# An antibody Fv against an Eisenbacteria ABM domain protein

A tryptophan on a β-strand marks one side of this site, which extends across helical surface rich in charged and polar side chains. The target is an ABM domain-containing protein from an Eisenbacteria bacterium, possibly a single domain of it.

Target: MLVIVWEFVVKPERSEDFESLYREDGAWAELFRESPGFVSTTLMKDLKLPLRYMVADRWTSEEAFEEFKRSHAERYQALDLRCQRFTERETELGRFDFVH

Starting Fv: VH: EVQLQESGPSLVKPSQTLSLTCSVTGDSITSGYWSWIRKFPGNKLEYMGYIAKFGLTSYHPSLKSRISITRDTSKNQHYLQLSSVTTEDTATYYCANLVKGYWGEGTLVTVSA VL: DIVLTQSPATLSVTPGDSVSLSCRASQSVEYALHWYQQKSHESPRLLIKYEDELQSGIPSRFSGSGSGTDFTLSINSVETEDFGMYFCQQFYTPHLTFGGGTKLEIK

The predicted pose of the binder on its target:
């Protein structure tokens, strides 16, 4: 199982818009669910640093994520372009596998 | 403060490949829309393309057969390669983030025999 | 592709005049529209982001407005440093485009 972890720093006054898009039943989750290899997305808010969020996106495999990129690249970028308004910074922190 | 700086040759011969580097400080290129734009004599701006998350690229259709945009996230740099140049490719080349509105200073590239 | 049409192509004014520059999109770009100023031998400078948000460090005499397809950059009381080229740019789709520009020049 592949997990991709992101850090977001959200613009002041944009937390509600950001959360609406990135929560587990938001626009990103809706797009990802079109791929059978998508498992879940989890939105986490930093308890100490307001406006800082983490997102964990889960896929069944690296191959599943690569297939999503090939089949949904244009729609992914269109949504991402609109989401850029709500954030100051976005950083891919890493890619992980589960350790049981 | 985000800063972008272009580097590369100022003179390229026809039929060669133009290669430019954009160095980014103050922001991570793992996200964002890291773009190349050129300005022709006569103040015309032409969007060339970008590289974004996961290495996804978008290129202007008129350049699609000749352009390649790549990146090295460990150096926080992205690169333009434009093959088979002619004198019509003479322009000032900028790197930019066109969604956040950051621009480099630009570098004049002359294509001349 | 989304075409941005800027008008007028050239606007001649005296310092102190107030002006409006137009950018019309061939389809709605919602708020995904930036305005830039470019002076001779300089890089474009972001003035207005997302239709109407004034960029930090830009004088308050600049403002933006729009309706998804019709956008206006306004300059109250033009100053001598304001002469130059003005471009609009959309990023609503992955194929980014610029308008043709408006030249603001001294009368």
């Amino acid at each position: 199982m592949l997990v991709i972890v992101w850090e977001f720093v959200v613009k002041p006054e944009r937390s509600e818009d950001f959360e609406s898009l990135y929560r587990e039943d938001g626009a990103w989750a809706e797009l990802f669910r079109e791929s059978p290899g998508f498992v879940s997305t989890t939105l986490m808010k930093d308890l100490k640093l307001p406006l800082r969020y983490m997102v964990a996106d889960r896929w069944t495999s690296e191959e599943a994520f690569e297939e999503f990129k090939r089949s949904h690249a244009e729609r992914y970028q269109a949504l991402d372009l609109r989401c850029q308004r709500f954030t100051e910074r976005e950083t891919e922190l890493g890619r992980f596998d589960f350790v049981h | 403060e985000v800063q972008l700086q272009e580097s590369g040759p100022s003179l390229v011969k026809p039929s060669q490949t133009l290669s430019l580097t954009c160095s980014v400080t103050g922001d991570s290129i793992t996200s964002g829309y890291w773009s190349w734009i050129r300005k022709f004599p006569g103040n015309k701006l032409e969007y060339m393309g970008y590289i974004a998350k996961f290495g996804l690229t978008s290129y202007h259709p008129s350049l699609k057969s000749r352009i390649s945009i790549t990146r090295d996230t460990s150096k926080n740099q992205h690169y333009l390669q434009l093959s088979s140049v002619t004198t019509e490719d003479t322009a000032t080349y900028y790197c930019a983030n066109l969604v956040k509105g950051y621009w480099g200073e630009g570098t004049l590239v002359t294509v001349s025999a | 592709d989304i075409v941005l049409t800027q008008s007028p192509a050239t606007l001649s004014v005296t310092p102190g005049d107030s002006v409006s520059l137009s950018c019309r999109a061939s389809q709605s770009v919602e708020y995904a529209l930036h305005w830039y100023q470019q002076k001779s031998h300089e890089s474009p400078r972001l003035l207005i982001k997302y239709e109407d948000e004034l960029q930090s460090g830009i004088p308050s005499r600049f403002s933006g407005s729009g309706s998804g397809t019709d956008f206006t950059l306004s300059i109250n009381s033009v100053e001598t440093e304001d002469f130059g080229m003005y471009f609009c740019q959309q990023f609503y789709t992955p194929h980014l485009t610029f308008g043709g520009g408006t030249k603001l020049e001294i009368k």

All structures are computed and every verdict on binding is a prediction drawn from them, with nothing measured. Binder residues carry VH or VL and are numbered sequentially along each chain; unprefixed residues belong to the target. Each round is compared with the parent sequence, the best design up to that point.

## Round 1

With VH K53→V/VH K100→H/VL Y31→L/VL E53→W, the modelled interface deteriorates sharply. In the parent sequence, VH K53 forms salt bridges with D80 and E90, VL E53 pairs with R14 and R85, VH K100 hydrogen-bonds to the Q84 and T87 backbone, and VL Y31 rests against R85. The variant cannot be placed reliably. Lost charge pairing is a plausible cause, but no single substitution can be blamed.

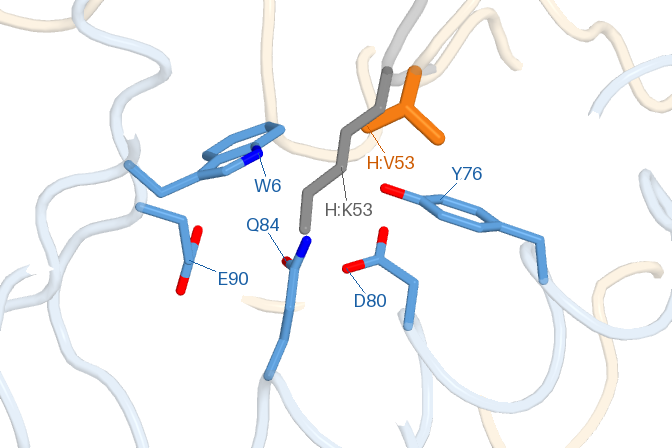
VH K53→V near W6, Y76, D80 and E90, with the old side chain gray, the new one orange and target residues blue. Dashes in these pictures mark polar contacts in a single prediction; some don't hold up in repeat predictions, and the text doesn't count them.

## Round 2

VH Y50→N is predicted to be neutral. The CDR-H2 tyrosine lies against Q77 and hydrogen-bonds to it, while the shorter asparagine makes no lasting contact. That interaction appears dispensable.

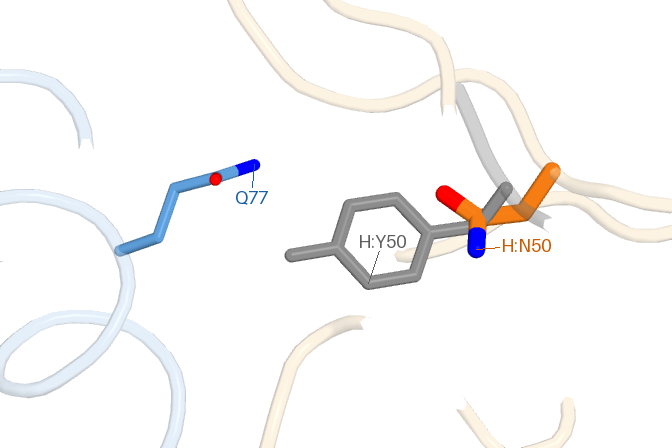
VH Y50→N beside Q77.

## Round 3

The VH S31→Y/VH Y50→R variant is predicted to bind more weakly. In CDR-H1, VH Y31 gives up the serine's hydrogen bond to E90, but lies against W6, E90 and T91 and bonds to the E92 backbone. VH R50 keeps a hydrogen bond to Q77 without the ring's packing. VH Y33 loses contact with Q84 and VH K53 with W6, suggesting that the new side chains disturb their neighbours.

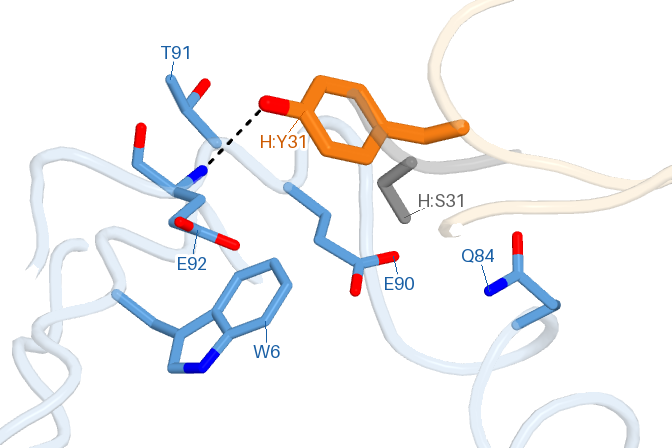
VH S31→Y with W6, E90, T91 and E92.

## Round 4

VL Y50→K is predicted to be strongly deleterious. This CDR-L2 tyrosine packs against R85 and hydrogen-bonds to its backbone, and lysine does neither. An added positive charge is also likely to be unwelcome near K11, R14 and R85.

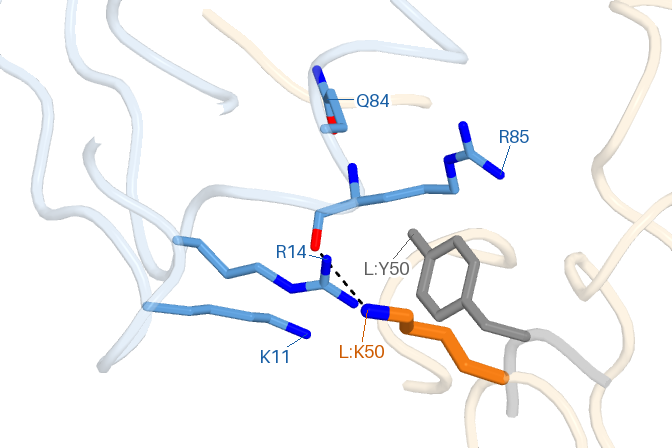
VL Y50→K near K11, R14 and R85.

## Round 5

VH Y33→H/VH L56→P/VL Y50→I/VL F91→Q gives a variant predicted to bind far more weakly. The substitutions replace the VH Y33 ring over D80, L81 and Q84, the VH L56 contact with Q77, the VL Y50 hold on R85 and a marginal VL F91 contact with L81. No dependable binding mode emerges, so their effects cannot be separated.

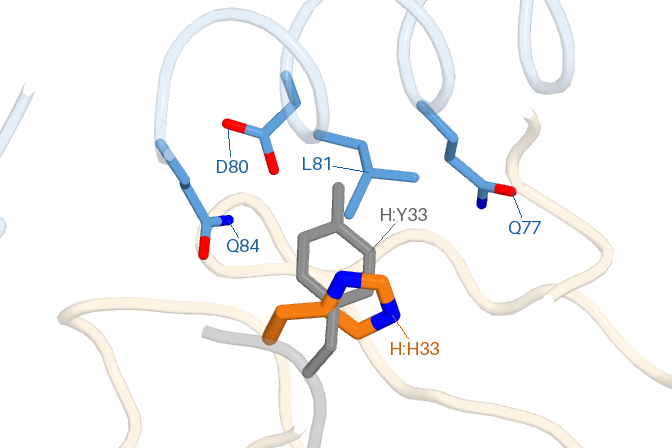
VH Y33→H with Q77, D80, L81 and Q84.

## Round 6

VL Y31→L leaves the modelled interface about as good as before. The CDR-L1 tyrosine packs against R85, which leucine only grazes. This ring seems to contribute little, and its replacement alone is unlikely to explain round 1.

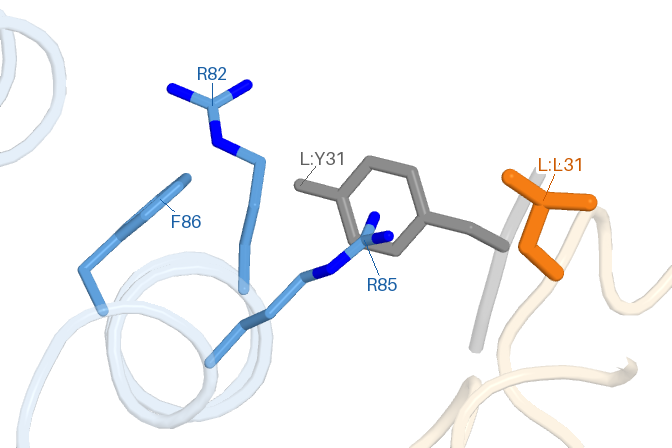
VL Y31→L near R82, R85 and F86.

## Round 7

On its own, VH Y50→R is predicted to be highly deleterious. Arginine again hydrogen-bonds to Q77, but the salt bridge to E90 passes from VH K53 to VH K100, while VH K53 gains a bond to Y76 and VH S31 reaches W6. Since asparagine is tolerated, arginine's length or charge is a likelier problem than the missing ring. The milder loss in round 3 suggests that VH Y31 partly compensates there.

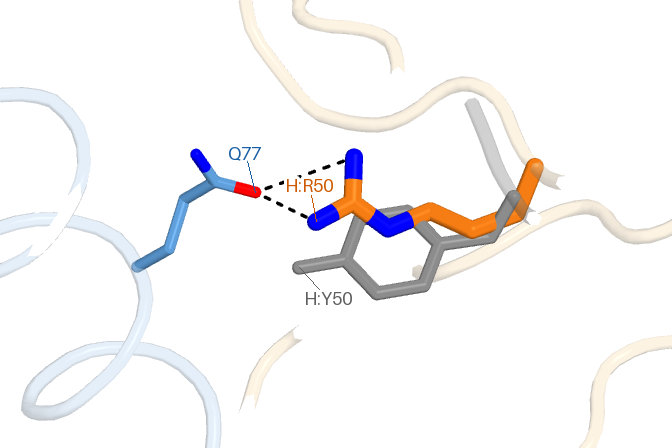
VH Y50→R beside Q77.

## Round 8

The modelled interface deteriorates with VH F54→L/VH L56→H. At the CDR-H2 tip, VH F54 sits among W6, F65, K69 and Y76; leucine keeps the others but loses W6. VH H56 extends the contact from Q77 to A73 and Y76, and VH S31 and VL Y31 gain hydrogen bonds to the target backbone. Lost aromatic packing may outweigh these gains, though neither substitution is isolated.

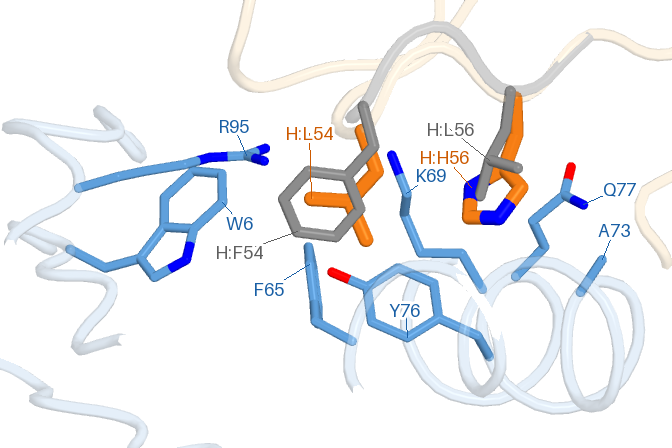
VH F54→L/VH L56→H with W6, F65, K69, A73, Y76 and Q77.

## Round 9

VH S31→Y/VH Y33→E/VL Y31→L/VL F91→Y is predicted to bind much more weakly. The model finds no convincing placement, so the new contacts are unknown. VH E33 is a reasonable suspect, as it replaces a ring lying on D80 and L81 with a charge that should repel D80, but the other substitutions may contribute.

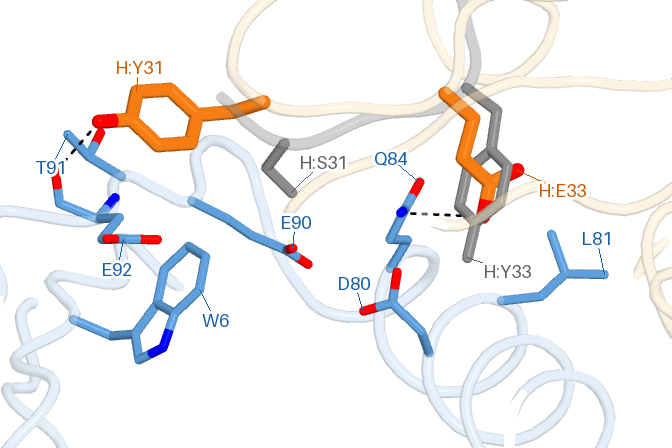
VH Y33→E/VH S31→Y with W6, D80, L81, Q84 and E90.

## Round 10

VH S28→A is predicted to be beneficial. The CDR-H1 serine only brushes T91, and alanine has no persistent target contact. Nearby, VH S31 gains a hydrogen bond to the E90 backbone. The loop may settle differently, but the contacts offer no firm explanation. This variant becomes the parent sequence.

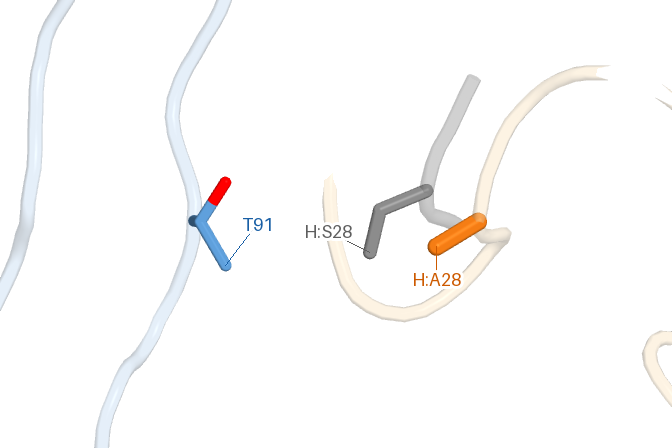
VH S28→A near T91.

## Round 11

With VH S31→T/VH Y50→H, the modelled interface improves. VH T31 packs against E90 without the serine's backbone hydrogen bond, and the smaller VH H50 ring keeps the bond to Q77. VH Y33 now lies against Q77 and bonds to its backbone, perhaps because it has more room beside histidine. The credit cannot be divided, and both substitutions are carried forward.

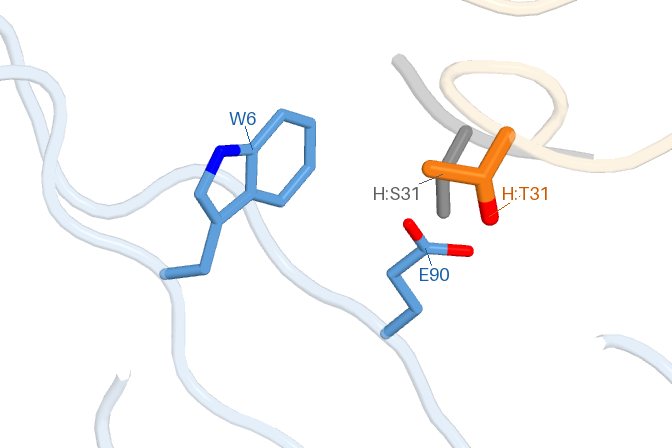
VH S31→T with W6 and E90.

## Round 12

The VH Y33→F/VL A32→Y/VL Y92→E/VL P94→L variant is predicted to bind more tightly. VH F33 keeps the packing along Q77, D80, L81 and Q84 while shedding the tyrosine's hydrogen bonds. In CDR-L1, VL Y32 packs against R82 and hydrogen-bonds to it, where alanine made no stable contact. In CDR-L3, VL E92 trades faint contact with A78 and L81 for a salt bridge to R82, and VL L94 covers E74, Q77 and A78 as proline did.

A ring and a carboxylate are natural partners for arginine, so engaging R82 plausibly helps. VH T31 also reaches W6, VH L56 reaches A73, and the VH T57 backbone bonds to Q77. All four substitutions enter the parent sequence.

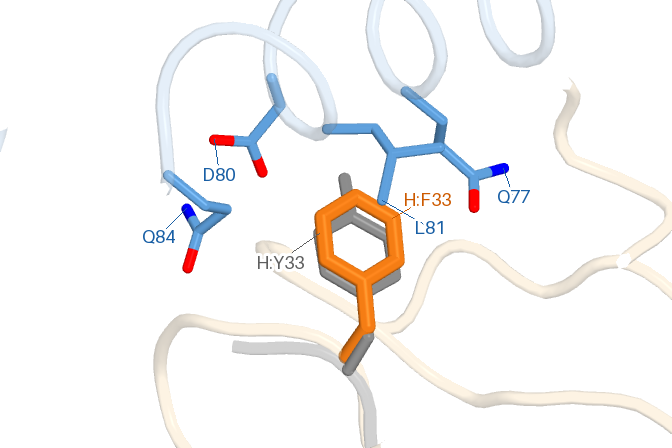
VH Y33→F with Q77, D80, L81 and Q84.

## Round 13

VH F54→V/VL Y32→I is predicted to be deleterious. VH V54 meets the same residues as phenylalanine and adds a backbone hydrogen bond to K69, though it offers less surface. VL I32 loses R82 and only skims L81. The salt bridges from VL E30 to R82 and VL E53 to R85 disappear, as does VL Y31 packing on R85. A looser hold on these arginines may explain the result, but the valine could share the blame.

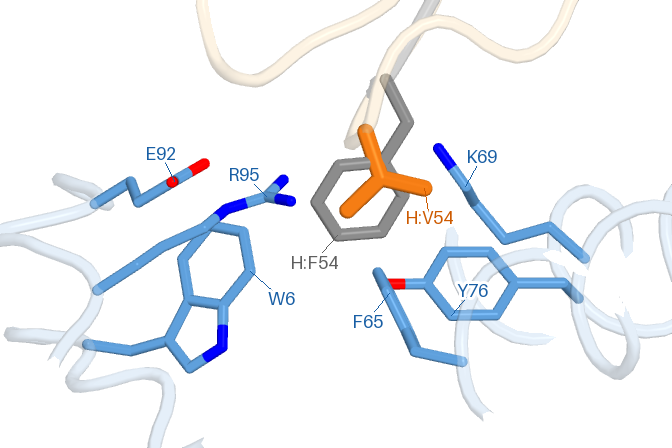
VH F54→V with W6, F65, K69 and Y76.

## Round 14

The reversion VH F33→Y is predicted to bind more weakly. Tyrosine restores hydrogen bonds to D80 and the Q77 backbone and packs on the same residues, while VH T31 loses W6. Those bonds may not repay the cost of burying a hydroxyl. This comparison supports phenylalanine as one contributor to the gain in round 12.

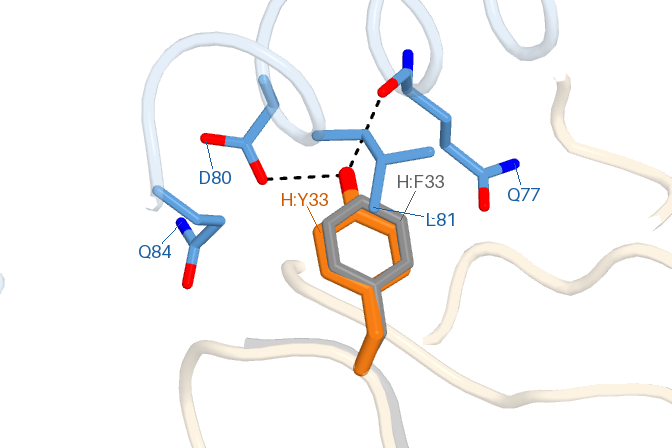
VH F33→Y with Q77, D80, L81 and Q84.

## Round 15

Under VH F33→W, the modelled interface deteriorates markedly. Tryptophan retains Q77, L81 and Q84 but loses D80, and VH L56 loses A73. The indole is probably too large to sit against the helix as phenylalanine does.

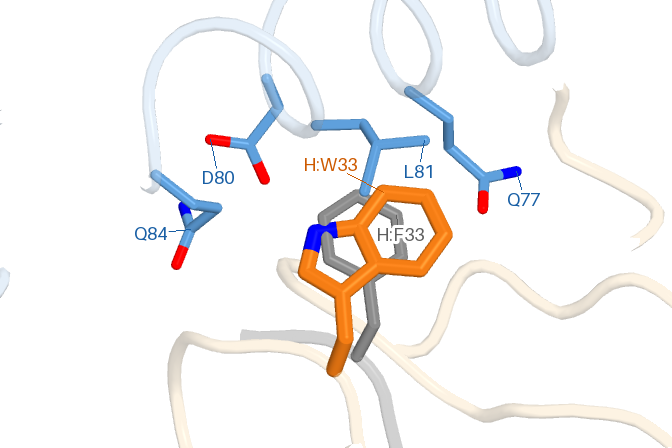
VH F33→W with Q77, D80, L81 and Q84.

## Round 16

VH A52→P/VH S58→V is predicted to be severely deleterious. Both original CDR-H2 residues lie at the fringe of Q77; proline now packs against it and valine makes no regular contact. VH F54 gains A73, but both it and VH T31 lose W6, and VH L56 loses Q77. The loop appears to shift, possibly because proline restricts its backbone.

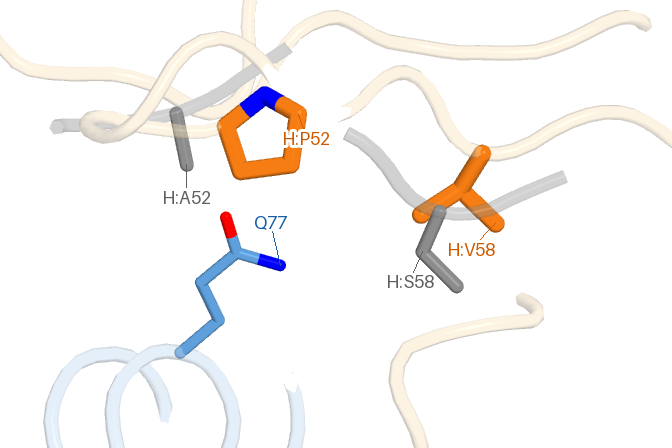
VH A52→P/VH S58→V near Q77.

## Round 17

For VH K53→I/VH F54→S/VH T57→A/VL Y31→T, much weaker binding is predicted. VH I53 keeps only W6, losing Y76 and the salt bridges to D80 and E90. VH S54 touches Y76 and bonds to K69 through its backbone, but leaves W6 and F65. VH A57 loses the backbone bond to Q77, while VL T31 swaps packing on R85 for a hydrogen bond. Stripping both charge and aromatic surface from CDR-H2 is the likely cost, although no substitution is isolated.

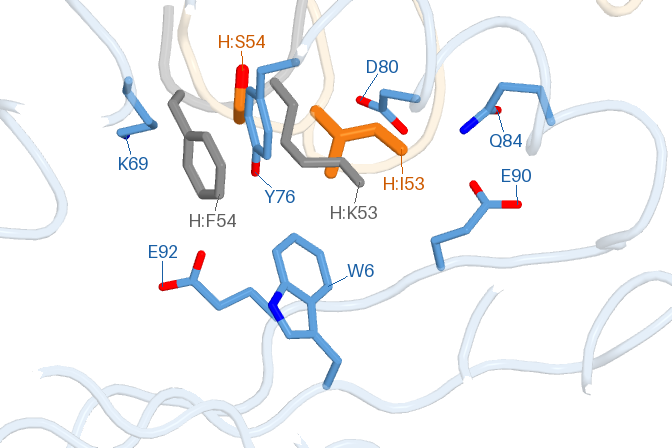
VH F54→S/VH K53→I with W6, K69, Y76, D80 and E90.

## Round 18

VH F54→R is predicted to be deleterious. Arginine preserves contact with W6, F65, K69 and Y76, and adds a hydrogen bond to Y76 and a salt bridge to E92. It also comes close to the positively charged R95, and VL L94 loses A78. This largely aromatic pocket seems to suit a neutral ring better than a charged chain.

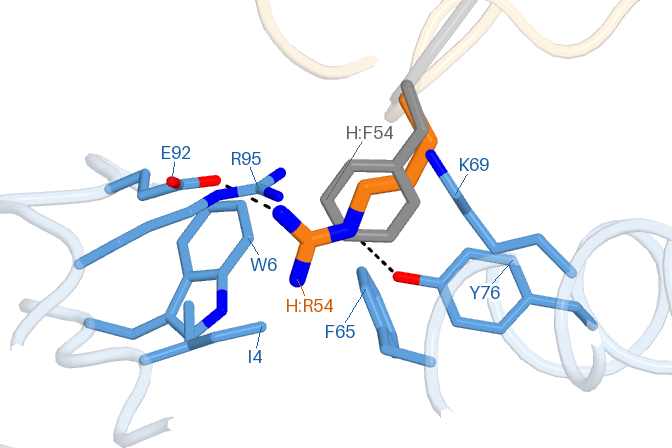
VH F54→R with W6, F65, K69, Y76, E92 and R95.

## The final design and what the site favors

The best design is that of round 12, carrying VH S28→A/VH S31→T/VH Y33→F/VH Y50→H/VL A32→Y/VL Y92→E/VL P94→L. Its interface is modelled with confidence, and it is predicted to bind far more tightly than the starting Fv.

Final Fv: VH: EVQLQESGPSLVKPSQTLSLTCSVTGDAITTGFWSWIRKFPGNKLEYMGHIAKFGLTSYHPSLKSRISITRDTSKNQHYLQLSSVTTEDTATYYCANLVKGYWGEGTLVTVSA VL: DIVLTQSPATLSVTPGDSVSLSCRASQSVEYYLHWYQQKSHESPRLLIKYEDELQSGIPSRFSGSGSGTDFTLSINSVETEDFGMYFCQQFETLHLTFGGGTKLEIK

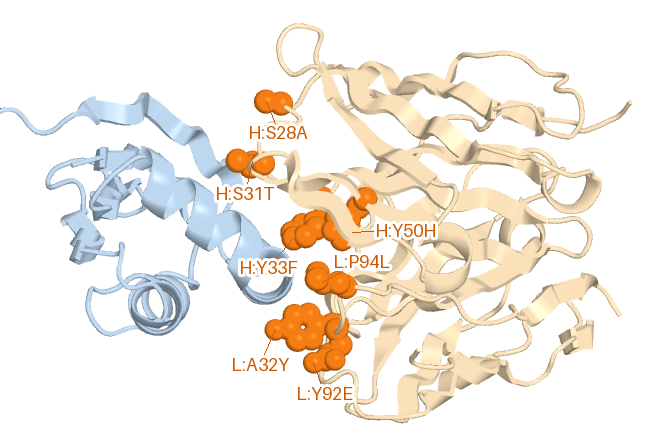
The whole final complex, with the target pale blue, the binder pale orange and side chains that differ from the start as orange spheres.

The predictions favor phenylalanine at VH 33, against the helix from Q77 to Q84, and at VH 54, in the pocket of W6, F65, K69 and Y76. They favor keeping VH K53 between D80 and E90, although it is only ever replaced alongside other residues. The target's arginines appear to suit rings and acids: VL Y50 and VL E53 at R85, and VL Y32, VL E30 and VL E92 at R82. Among these, only VL Y50 is tested alone.

There is more latitude at VL 31, which tolerates leucine, and at VH 50, which accepts tyrosine, asparagine or histidine. The predictions argue against arginine at VH 50 or VH 54, lysine at VL 50, a hydroxyl or extra bulk on the VH 33 ring, and substitutions that shift CDR-H2 away from W6. At this site, well-fitted rings and complementary charges appear to count for more than added hydrogen bonds.